A minibinder against a family 2 AP endonuclease from Actinomycetes

A tryptophan in a loop, flanked by valine and proline, was the landmark of the site addressed on this target, a family 2 AP endonuclease from Actinomycetes (possibly one domain of the protein). Nearby loops and strands supplied further nonpolar side chains and several acidic ones. No binding measurements entered this account; every structure and every effect was computed.

Target sequence: MSSLPAGLGVGWRWEMRQSQAKLTPAFVEVLAENHNPRDLDEHLQVLVDSDVPVVTHGVSLSLGSAEPPDADTLHMLNAVAEACRSPLISEHIALVRAQELDSYDSPHAQVFEAGHLLPVPLTRDQLAVMVDNVNRAQDVLQRPLALEPIATLVEWPDPQMPEGEFVTTLLEETGAALVLDIANVWANATNHGRDPLTDVLAMPLDRIAYCHIAGGSWRGDMYHDTHASPVVQEAMALAHEVVERTGPVPLMLERDSAFPPEDEMFAELNALADIAGVDRITP

Starting binder, 63 residues: NKFEEKLEKLVDFVESYRKFFSFSKVLEIAIVAARYKPAGLSEEEIRNLARELKEKLEERSRR

Structure prediction before any mutation:
Amino acid sequence: MSSLPAGLGVGWRWEMRQSQAKLTPAFVEVLAENHNPRDLDEHLQVLVDSDVPVVTHGVSLSLGSAEPPDADTLHMLNAVAEACRSPLISEHIALVRAQELDSYDSPHAQVFEAGHLLPVPLTRDQLAVMVDNVNRAQDVLQRPLALEPIATLVEWPDPQMPEGEFVTTLLEETGAALVLDIANVWANATNHGRDPLTDVLAMPLDRIAYCHIAGGSWRGDMYHDTHASPVVQEAMALAHEVVERTGPVPLMLERDSAFPPEDEMFAELNALADIAGVDRITP
Amino acid sequence: NKFEEKLEKLVDFVESYRKFFSFSKVLEIAIVAARYKPAGLSEEEIRNLARELKEKLEERSRR
């Protein structure tokens, strides 16, 4: 399995391209759906042509669906990963898309998108569906696959196992690696009355391909994983606890909107590097 | 009854999104959520489940 350098990475976003060009990241991540594999942005192409790994991360595959993974989406993931020379492809343990419920007219079936990553039920039947879907995806994908558990505001009733067991079994049975979003673990535990440290230690930390961390915000009594704010101190502390147990890992900051001034972005990256015990990447 | 049990859990799950999203968004979420694979149901029963879910949500919106 290809591995990323243990160090600090960033989610590459066109809006931050000028500030990000000043960084020396261990790796970068792009959202696969945002890029044309036949015409990458020139600033991204510079990174692809360098020694910095560029990882492609998908959001639309919907591996939790009852249907097999969509062939056009798998083709897109392969194409963007090839264009970026990505060492792996990552996706989510989620439901995102469905064909029209009235599937009577299959040749022109409409695709519905939730516009959000929805959680899968933590059941044995769902686990079997996901194992099959992941195996089918891996038969088509030309790079190793890593899977990310999501943040969620809502949980399915009557789970048959805790999330850590679900994820561990899924990855063991398929051979897929883990993308561990430490802020998502913190958010889920906080929103649903669980202990963040207990929950993160229940994840298969020995299978980590890389980690995410991002900010969010409170809306009422729920923490929303917005990727539009600085990382909360509690998520930083949880990242420290993970690294204390794993040693240095590939860890990256995600920011998708409300992009900060350069000096704030650099300060956040420096704090994260220090927490994670890896080299700072700022000038 | 497995069908009704699954439908109740789906309604429960999807209704919780009303705290965060408009009804039209909740219906889109419902369509996607109904496509998980419930144990012991045929393809046809899964389609019936999704249809019944939509109907129940629409009934509740008229209150």
């Amino acid at each position: 399995m290809s591995s990323l350098p243990a160090g600090l990475g960033v989610g590459w976003r066109w809006e931050m391209r000028q500030s990000q060009a000043k960084l020396t990241p261990a790796f970068v991540e792009v959202l696969a759906e945002n890029h044309n594999p036949r015409d990458l942005d020139e600033h991204l192409q510079v990174l692809v042509d360098s020694d910095v790994p560029v990882v492609t991360h998908g959001v639309s595959l919907s591996l939790g669906s009852a249907e097999p993974p969509d062939a056009d989406t798998l083709h897109m993931l392969n194409a963007v990963a090839e264009a970026c020379r990505s060492p792996l492809i990552s996706e989510h343990i989620a439901l995102v898309r469905a064909q029209e419920l009235d599937s009577y007219d299959s040749p022109h079936a409409q695709v519905f998108e939730a516009g959000h990553l929805l959680p899968v039920p933590l059941t044995r039947d769902q686990l079997a569906v996901m194992v099959d879907n992941v195996n089918r995806a891996q038969d088509v994908l030309q790079r190793p696959l890593a899977l990310e558990p999501i943040a969620t505001l809502v949980e399915w009733p009557d789970p048959q196992m805790p999330e850590g067991e679900f994820v561990t079994t899924l990855l063991e049975e398929t051979g897929a690696a883990l993308v561990l979003d430490i802020a998502n673990v913190w958010a889920n535990a906080t929103n649903h009355g669980r202990d963040p440290l207990t929950d993160v230690l229940a994840m298969p930390l020995d299978r980590i391909a890389y980690c995410h961390i991002a900010g969010g915000s409170w809306r009422g009594d729920m923490y929303h994983d917005t990727h539009a704010s600085p990382v909360v101190q509690e998520a930083m502390a949880l990242a420290h606890e993970v690294v204390e147990r794993t040693g240095p890992v590939p860890l990256m900051l995600e920011r998708d909107s409300a992009f900060p001034p350069e000096d704030e972005m650099f300060a956040e990256l420096n704090a994260l590097a220090d927490i994670a015990g890896v080299d700072r990447i700022t000038p | 009854n497995k069908f009704e049990e699954k439908l109740e859990k789906l309604v429960d799950f999807v209704e919780s999104y009303r705290k965060f999203f408009s009804f039209s968004k909740v219906l889109e979420i419902a369509i996607v959520a109904a496509r998980y694979k419930p144990a012991g149901l045929s393809e046809e029963e899964i389609r019936n489940l999704a249809r019944e879910l939509k109907e129940k949500l629409e009934e509740r919106s008229r209150r």

In the starting model, Leu10, Phe13, Ala33 and Tyr36 of the binder gathered around that tryptophan, Trp156. Binder helix 1 ran along target residues Leu153 to Asp158, while helix 2 covered Leu95 to Ala98 and Leu118. Each step was made on the incumbent, the best design up to that point, and compared with it.

The first step, I46R in binder helix 3, gave higher predicted affinity. Neither isoleucine nor arginine held a steady contact with the target here, so no direct interaction explained the gain. Elsewhere, binder Arg35 acquired hydrogen bonds to target Ser65 and the Val96 backbone, while nonpolar contacts with target Phe112, Ala114 and His116 fell away. Arg46 was carried forward.

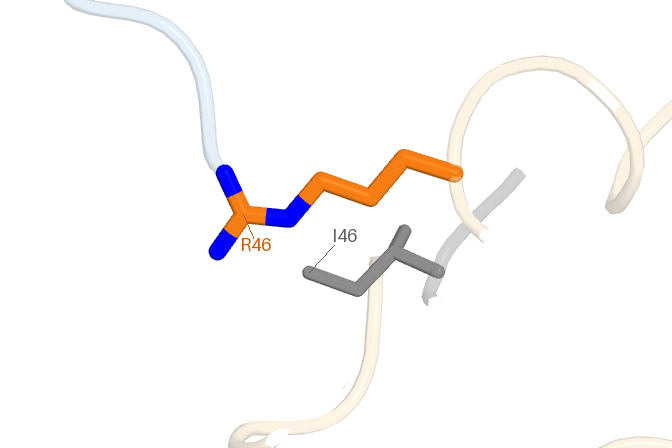
I46R, with the old side chain in gray and the new in orange; target residues, blue in the close-ups, were too distant to be drawn here. Dashes in these pictures mark polar contacts in a single prediction; the text counts only contacts that most of the models share.

E43R, also in helix 3, was predicted to be severely damaging. Binder Glu43 had no consistent partner on the target, yet the arginine variant could not be placed with any confidence. The contacts offered no explanation, and the glutamate stayed.

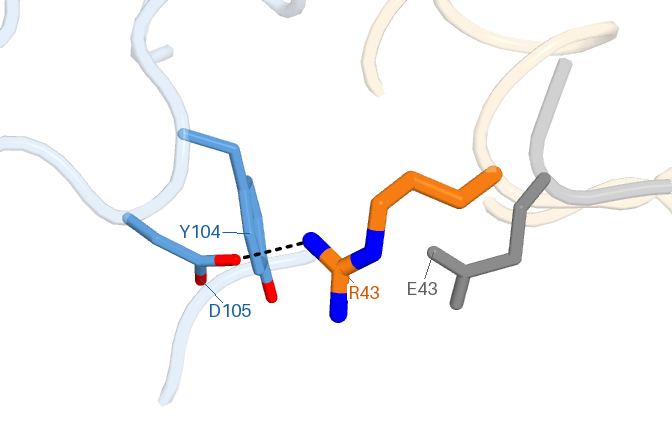
E43R, shown with target Tyr104 and Asp105.

Y36N, in the loop after helix 2, lowered predicted affinity sharply. The binder's tyrosine had rested against target Pro121, Gln126 and Trp156, and with asparagine no reliable complex emerged. A short polar amide probably could not replace the broad ring surface that suits proline and tryptophan neighbors.

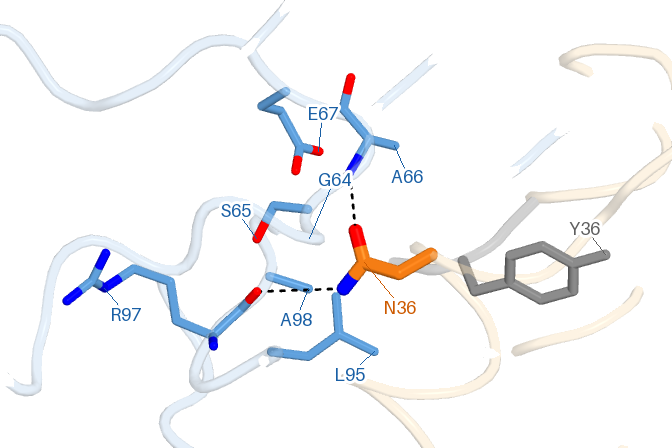
Y36N, with target residues including Ala66, Glu67, Leu95 and Arg97.

K25V in helix 2 was predicted to be strongly deleterious. Binder Lys25 only grazed target Glu113, Ala114 and His116 in the incumbent, but the valine variant had no dependable binding mode. In the starting model this lysine had donated a hydrogen bond to the Ala114 backbone, so its reach and its amino group may have mattered more than the light contact suggested.

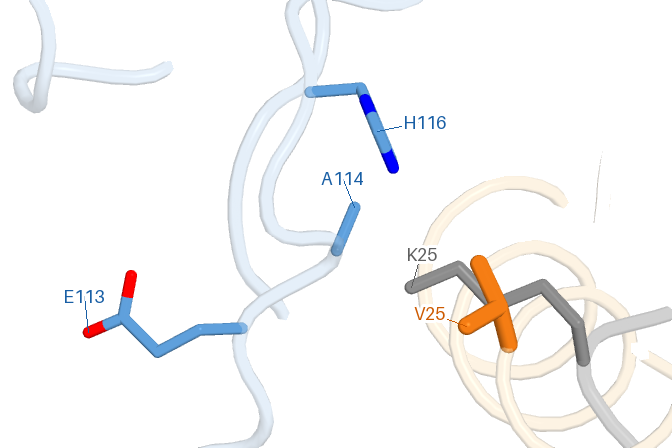
K25V beside target Glu113, Ala114 and His116.

With I29S, also in helix 2, predicted affinity was far lower. Binder Ile29 had leaned on target Leu118, and the serine variant's placement was uncertain. A small hydroxyl side chain would leave that leucine poorly covered and might also loosen the binder's own core.

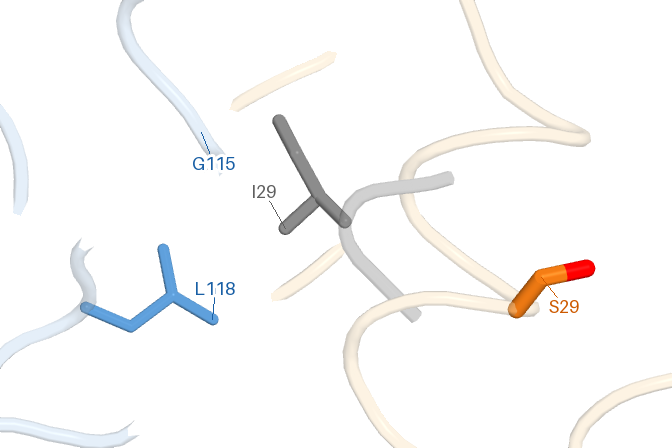
I29S laid onto the earlier design's pose, with target Gly115 and Leu118.

Y36E was predicted to be highly damaging. Like asparagine, glutamate removed the ring lying against target Pro121, Gln126 and Trp156, and left no trustworthy pose. Since a neutral and a charged replacement fared alike, loss of the large aromatic surface was the likelier cause than charge. The incumbent still carried only I46R.

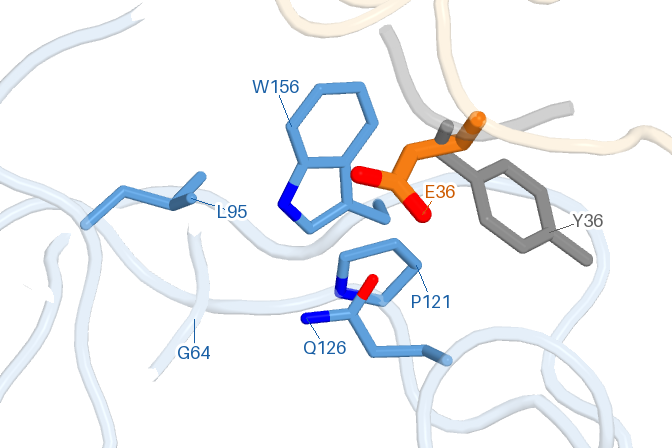
Y36E among target residues including Leu95, Pro121, Gln126 and Trp156.

The next step combined S16G+I31D+R35Y and was predicted to be beneficial. In helix 1, glycine kept only a trace of the contact that Ser16 had made with target Val154. In helix 2, Ile31 had merely brushed target Arg97, whereas Asp31 lay against Phe112. Arg35 had been hydrogen-bonded to target Ser65 and the backbones of Ala66 and Val96; Tyr35 instead met Glu100 and Phe112, offering an aromatic partner to the phenylalanine.

The binder also shifted on the target, bringing its Val32 against Phe112 and Glu113 and its Phe21 back to His116. Better coverage of Phe112 was a plausible source of the gain, but no single mutation could be credited. All three were carried forward.

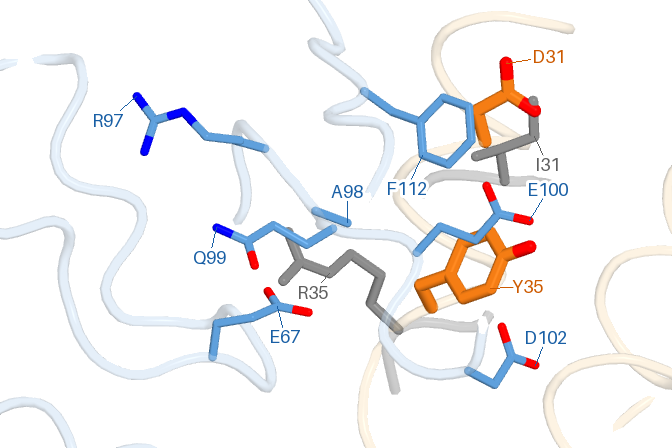
R35Y and I31D, with target residues including Arg97, Glu100 and Phe112.

A33V in helix 2 raised predicted affinity. Both alanine and valine touched target Trp156, and the extra methyl groups presumably filled the space beside the indole more fully. Around it, binder Tyr36 gained contact and a hydrogen bond with target Gln126, and binder Phe13 exchanged Pro119 for Pro157. Contacts of binder Phe20 with Val154 and Lys37 with Val129 were lost. This variant became the incumbent.

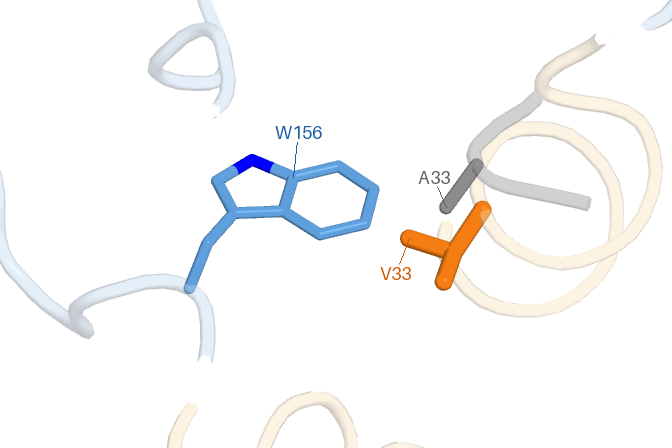
A33V against target Trp156.

P38A, in the loop after helix 2, was predicted to be deleterious. Binder Pro38 had sat against target Ala66, while alanine made only glancing contact with Asp125, Gln126 and Val129. A salt bridge that binder Arg46 had by then formed with target Asp102 also disappeared. Proline's rigidity may have held the loop, and helix 3 beyond it, in position. The proline was kept.

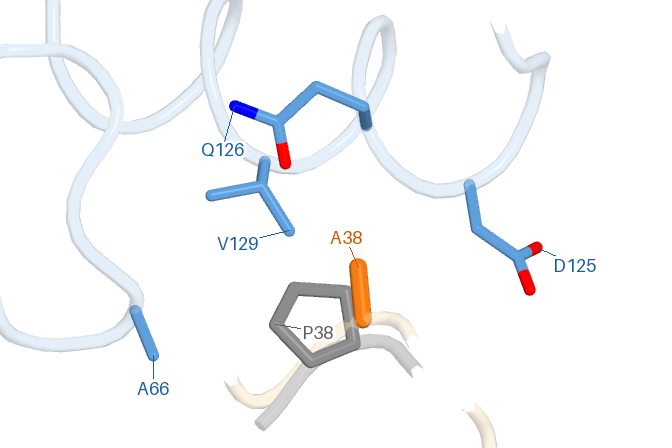
P38A, with target Ala66, Asp125, Gln126 and Val129.

Predicted affinity fell steeply with Y17L in helix 1. Binder Tyr17 had spanned target Leu118 and Val154, but leucine reached only Val154, and binder Glu43 also lost contact with target Asp102. Nonpolar character alone seemed insufficient where a longer, flat side chain could join two separate target loops.

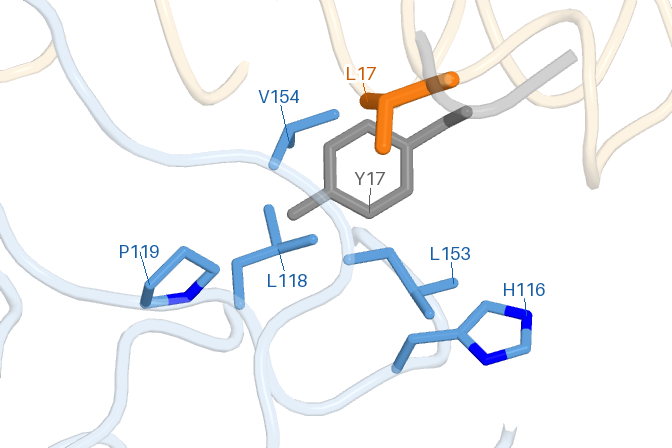
Y17L, with target residues including Leu118 and Val154.

E43R, tried again on the newer incumbent, was predicted to be damaging, though less severely than before. Binder Glu43 now lay against target Leu101 and Asp102 and hydrogen-bonded to the Asp102 backbone, despite the nearby like charge. Arginine retained only contact with Asp102, and the salt bridge from binder Arg46 to that aspartate was lost. A seemingly attractive charge reversal thus produced no new ion pair.

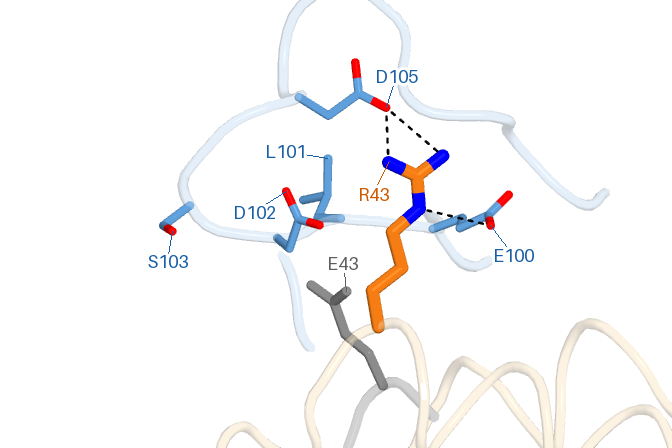
E43R near target residues including Glu100, Leu101 and Asp102.

E43K likewise gave lower predicted affinity. Lysine scarcely reached target Leu101 and Asp102, and the backbone hydrogen bond was gone. So were the salt bridges from binder Arg46 to Asp102 and from binder Arg47 to Glu100, and new contacts with target Val154, Leu101 and Asp125 did not compensate. Glu43 may have steadied helix 3 by balancing the positive charges a turn away. That untested idea would also fit the deleterious prediction for E43R when position 43 had no target partner.

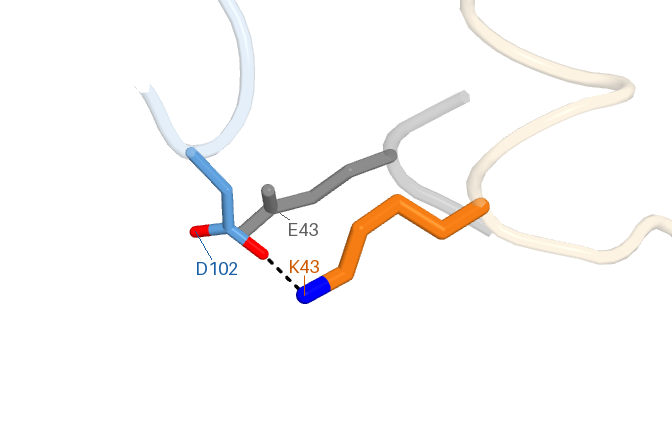
E43K, with the old binder laid onto the new pose and target Asp102 drawn.

V32I in helix 2 was predicted to be deleterious. Binder Val32 nestled among target Leu95, Arg97, Phe112, Glu113, Ala114 and Leu118. Isoleucine kept most of these neighbors but traded Arg97 for Ala98, and binder Phe20 regained Val154. Such similar contacts did not clearly explain the decline, though the pocket may already have been full with valine.

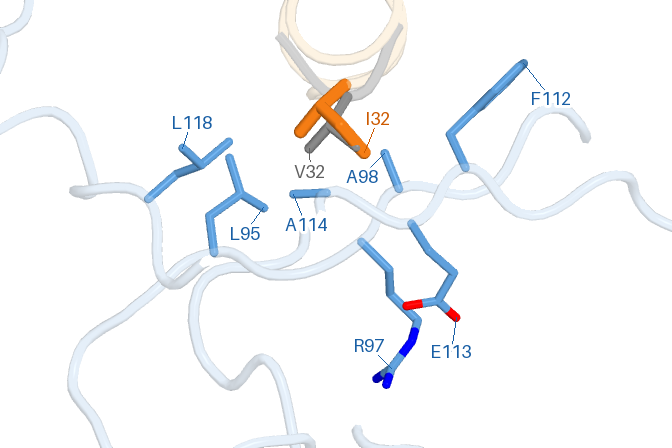
V32I surrounded by target residues including Leu95, Arg97, Phe112 and Leu118.

For K25L, predicted affinity was much lower. In this incumbent, binder Lys25 hydrogen-bonded to the backbone of target Ala114, and with leucine no credible complex was found. Neither valine nor leucine has a side-chain donor, which suggested that the position needed a polar tip more than nonpolar bulk.

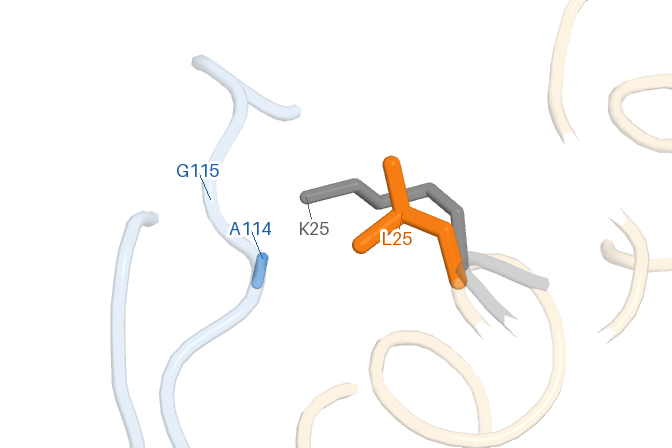
K25L laid onto the earlier design's pose, with target Ala114 and Gly115.

Y17R+F20M+D31L was predicted to be very damaging. It replaced the binder tyrosine across target Leu118 and Val154, the phenylalanine against Leu153, Met222 and His224, and the aspartate beside Phe112, and the variant could not be positioned reliably. Loss of Tyr17 was a reasonable suspect given Y17L, but the effects of the three mutations could not be separated.

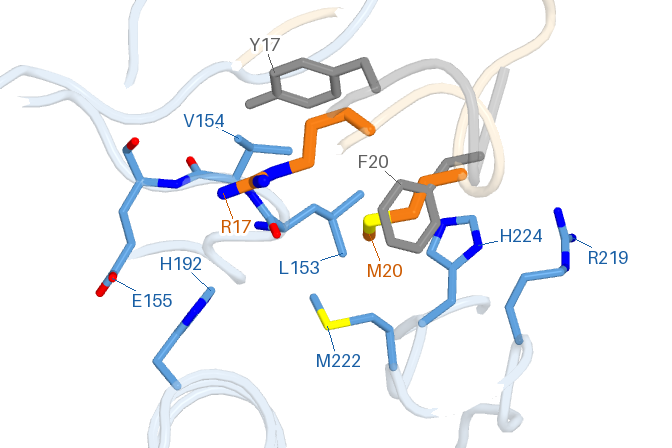
F20M and Y17R laid onto the earlier design's pose, with target residues including Leu153, Val154, Met222 and His224.

The best design overall was the incumbent established by A33V, carrying S16G+I31D+A33V+R35Y+I46R. Its predicted affinity was far higher than that of the starting binder, and its interface was modelled with confidence.

Final binder: NKFEEKLEKLVDFVEGYRKFFSFSKVLEIADVVAYYKPAGLSEEERRNLARELKEKLEERSRR

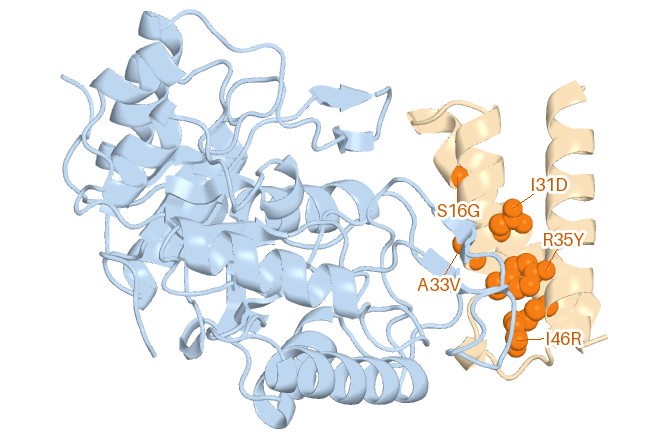
The final complex, with the target in pale blue, the binder in pale orange and the side chains that differ from the start as orange spheres.

The predictions favored a binder that enclosed target Trp156 and covered Leu118 and Val154 with closely fitted side chains. That meant tyrosine at binder positions 17 and 36, valine over alanine at 33, a nonpolar residue such as isoleucine at 29, and valine over isoleucine at 32. Binder Leu10, Phe13 and Phe20 extended this surface, and Lys9 paired with target Asp158, though none was tested alone. Asp31 and Tyr35 beside target Phe112 were supported only as a set with Gly16.

At the edges, the models preferred Lys25 as a donor to the target's Ala114 backbone, Pro38 in the loop, and Glu43 alongside Arg46 and Arg47, the arginines pairing with target Asp102 and Glu100. They disfavored smaller side chains in place of the two tyrosines at 17 and 36, a small polar residue at 29, extra bulk at 32, aliphatic residues at 25, and a positive charge at 43, however inviting the acidic loop opposite appeared.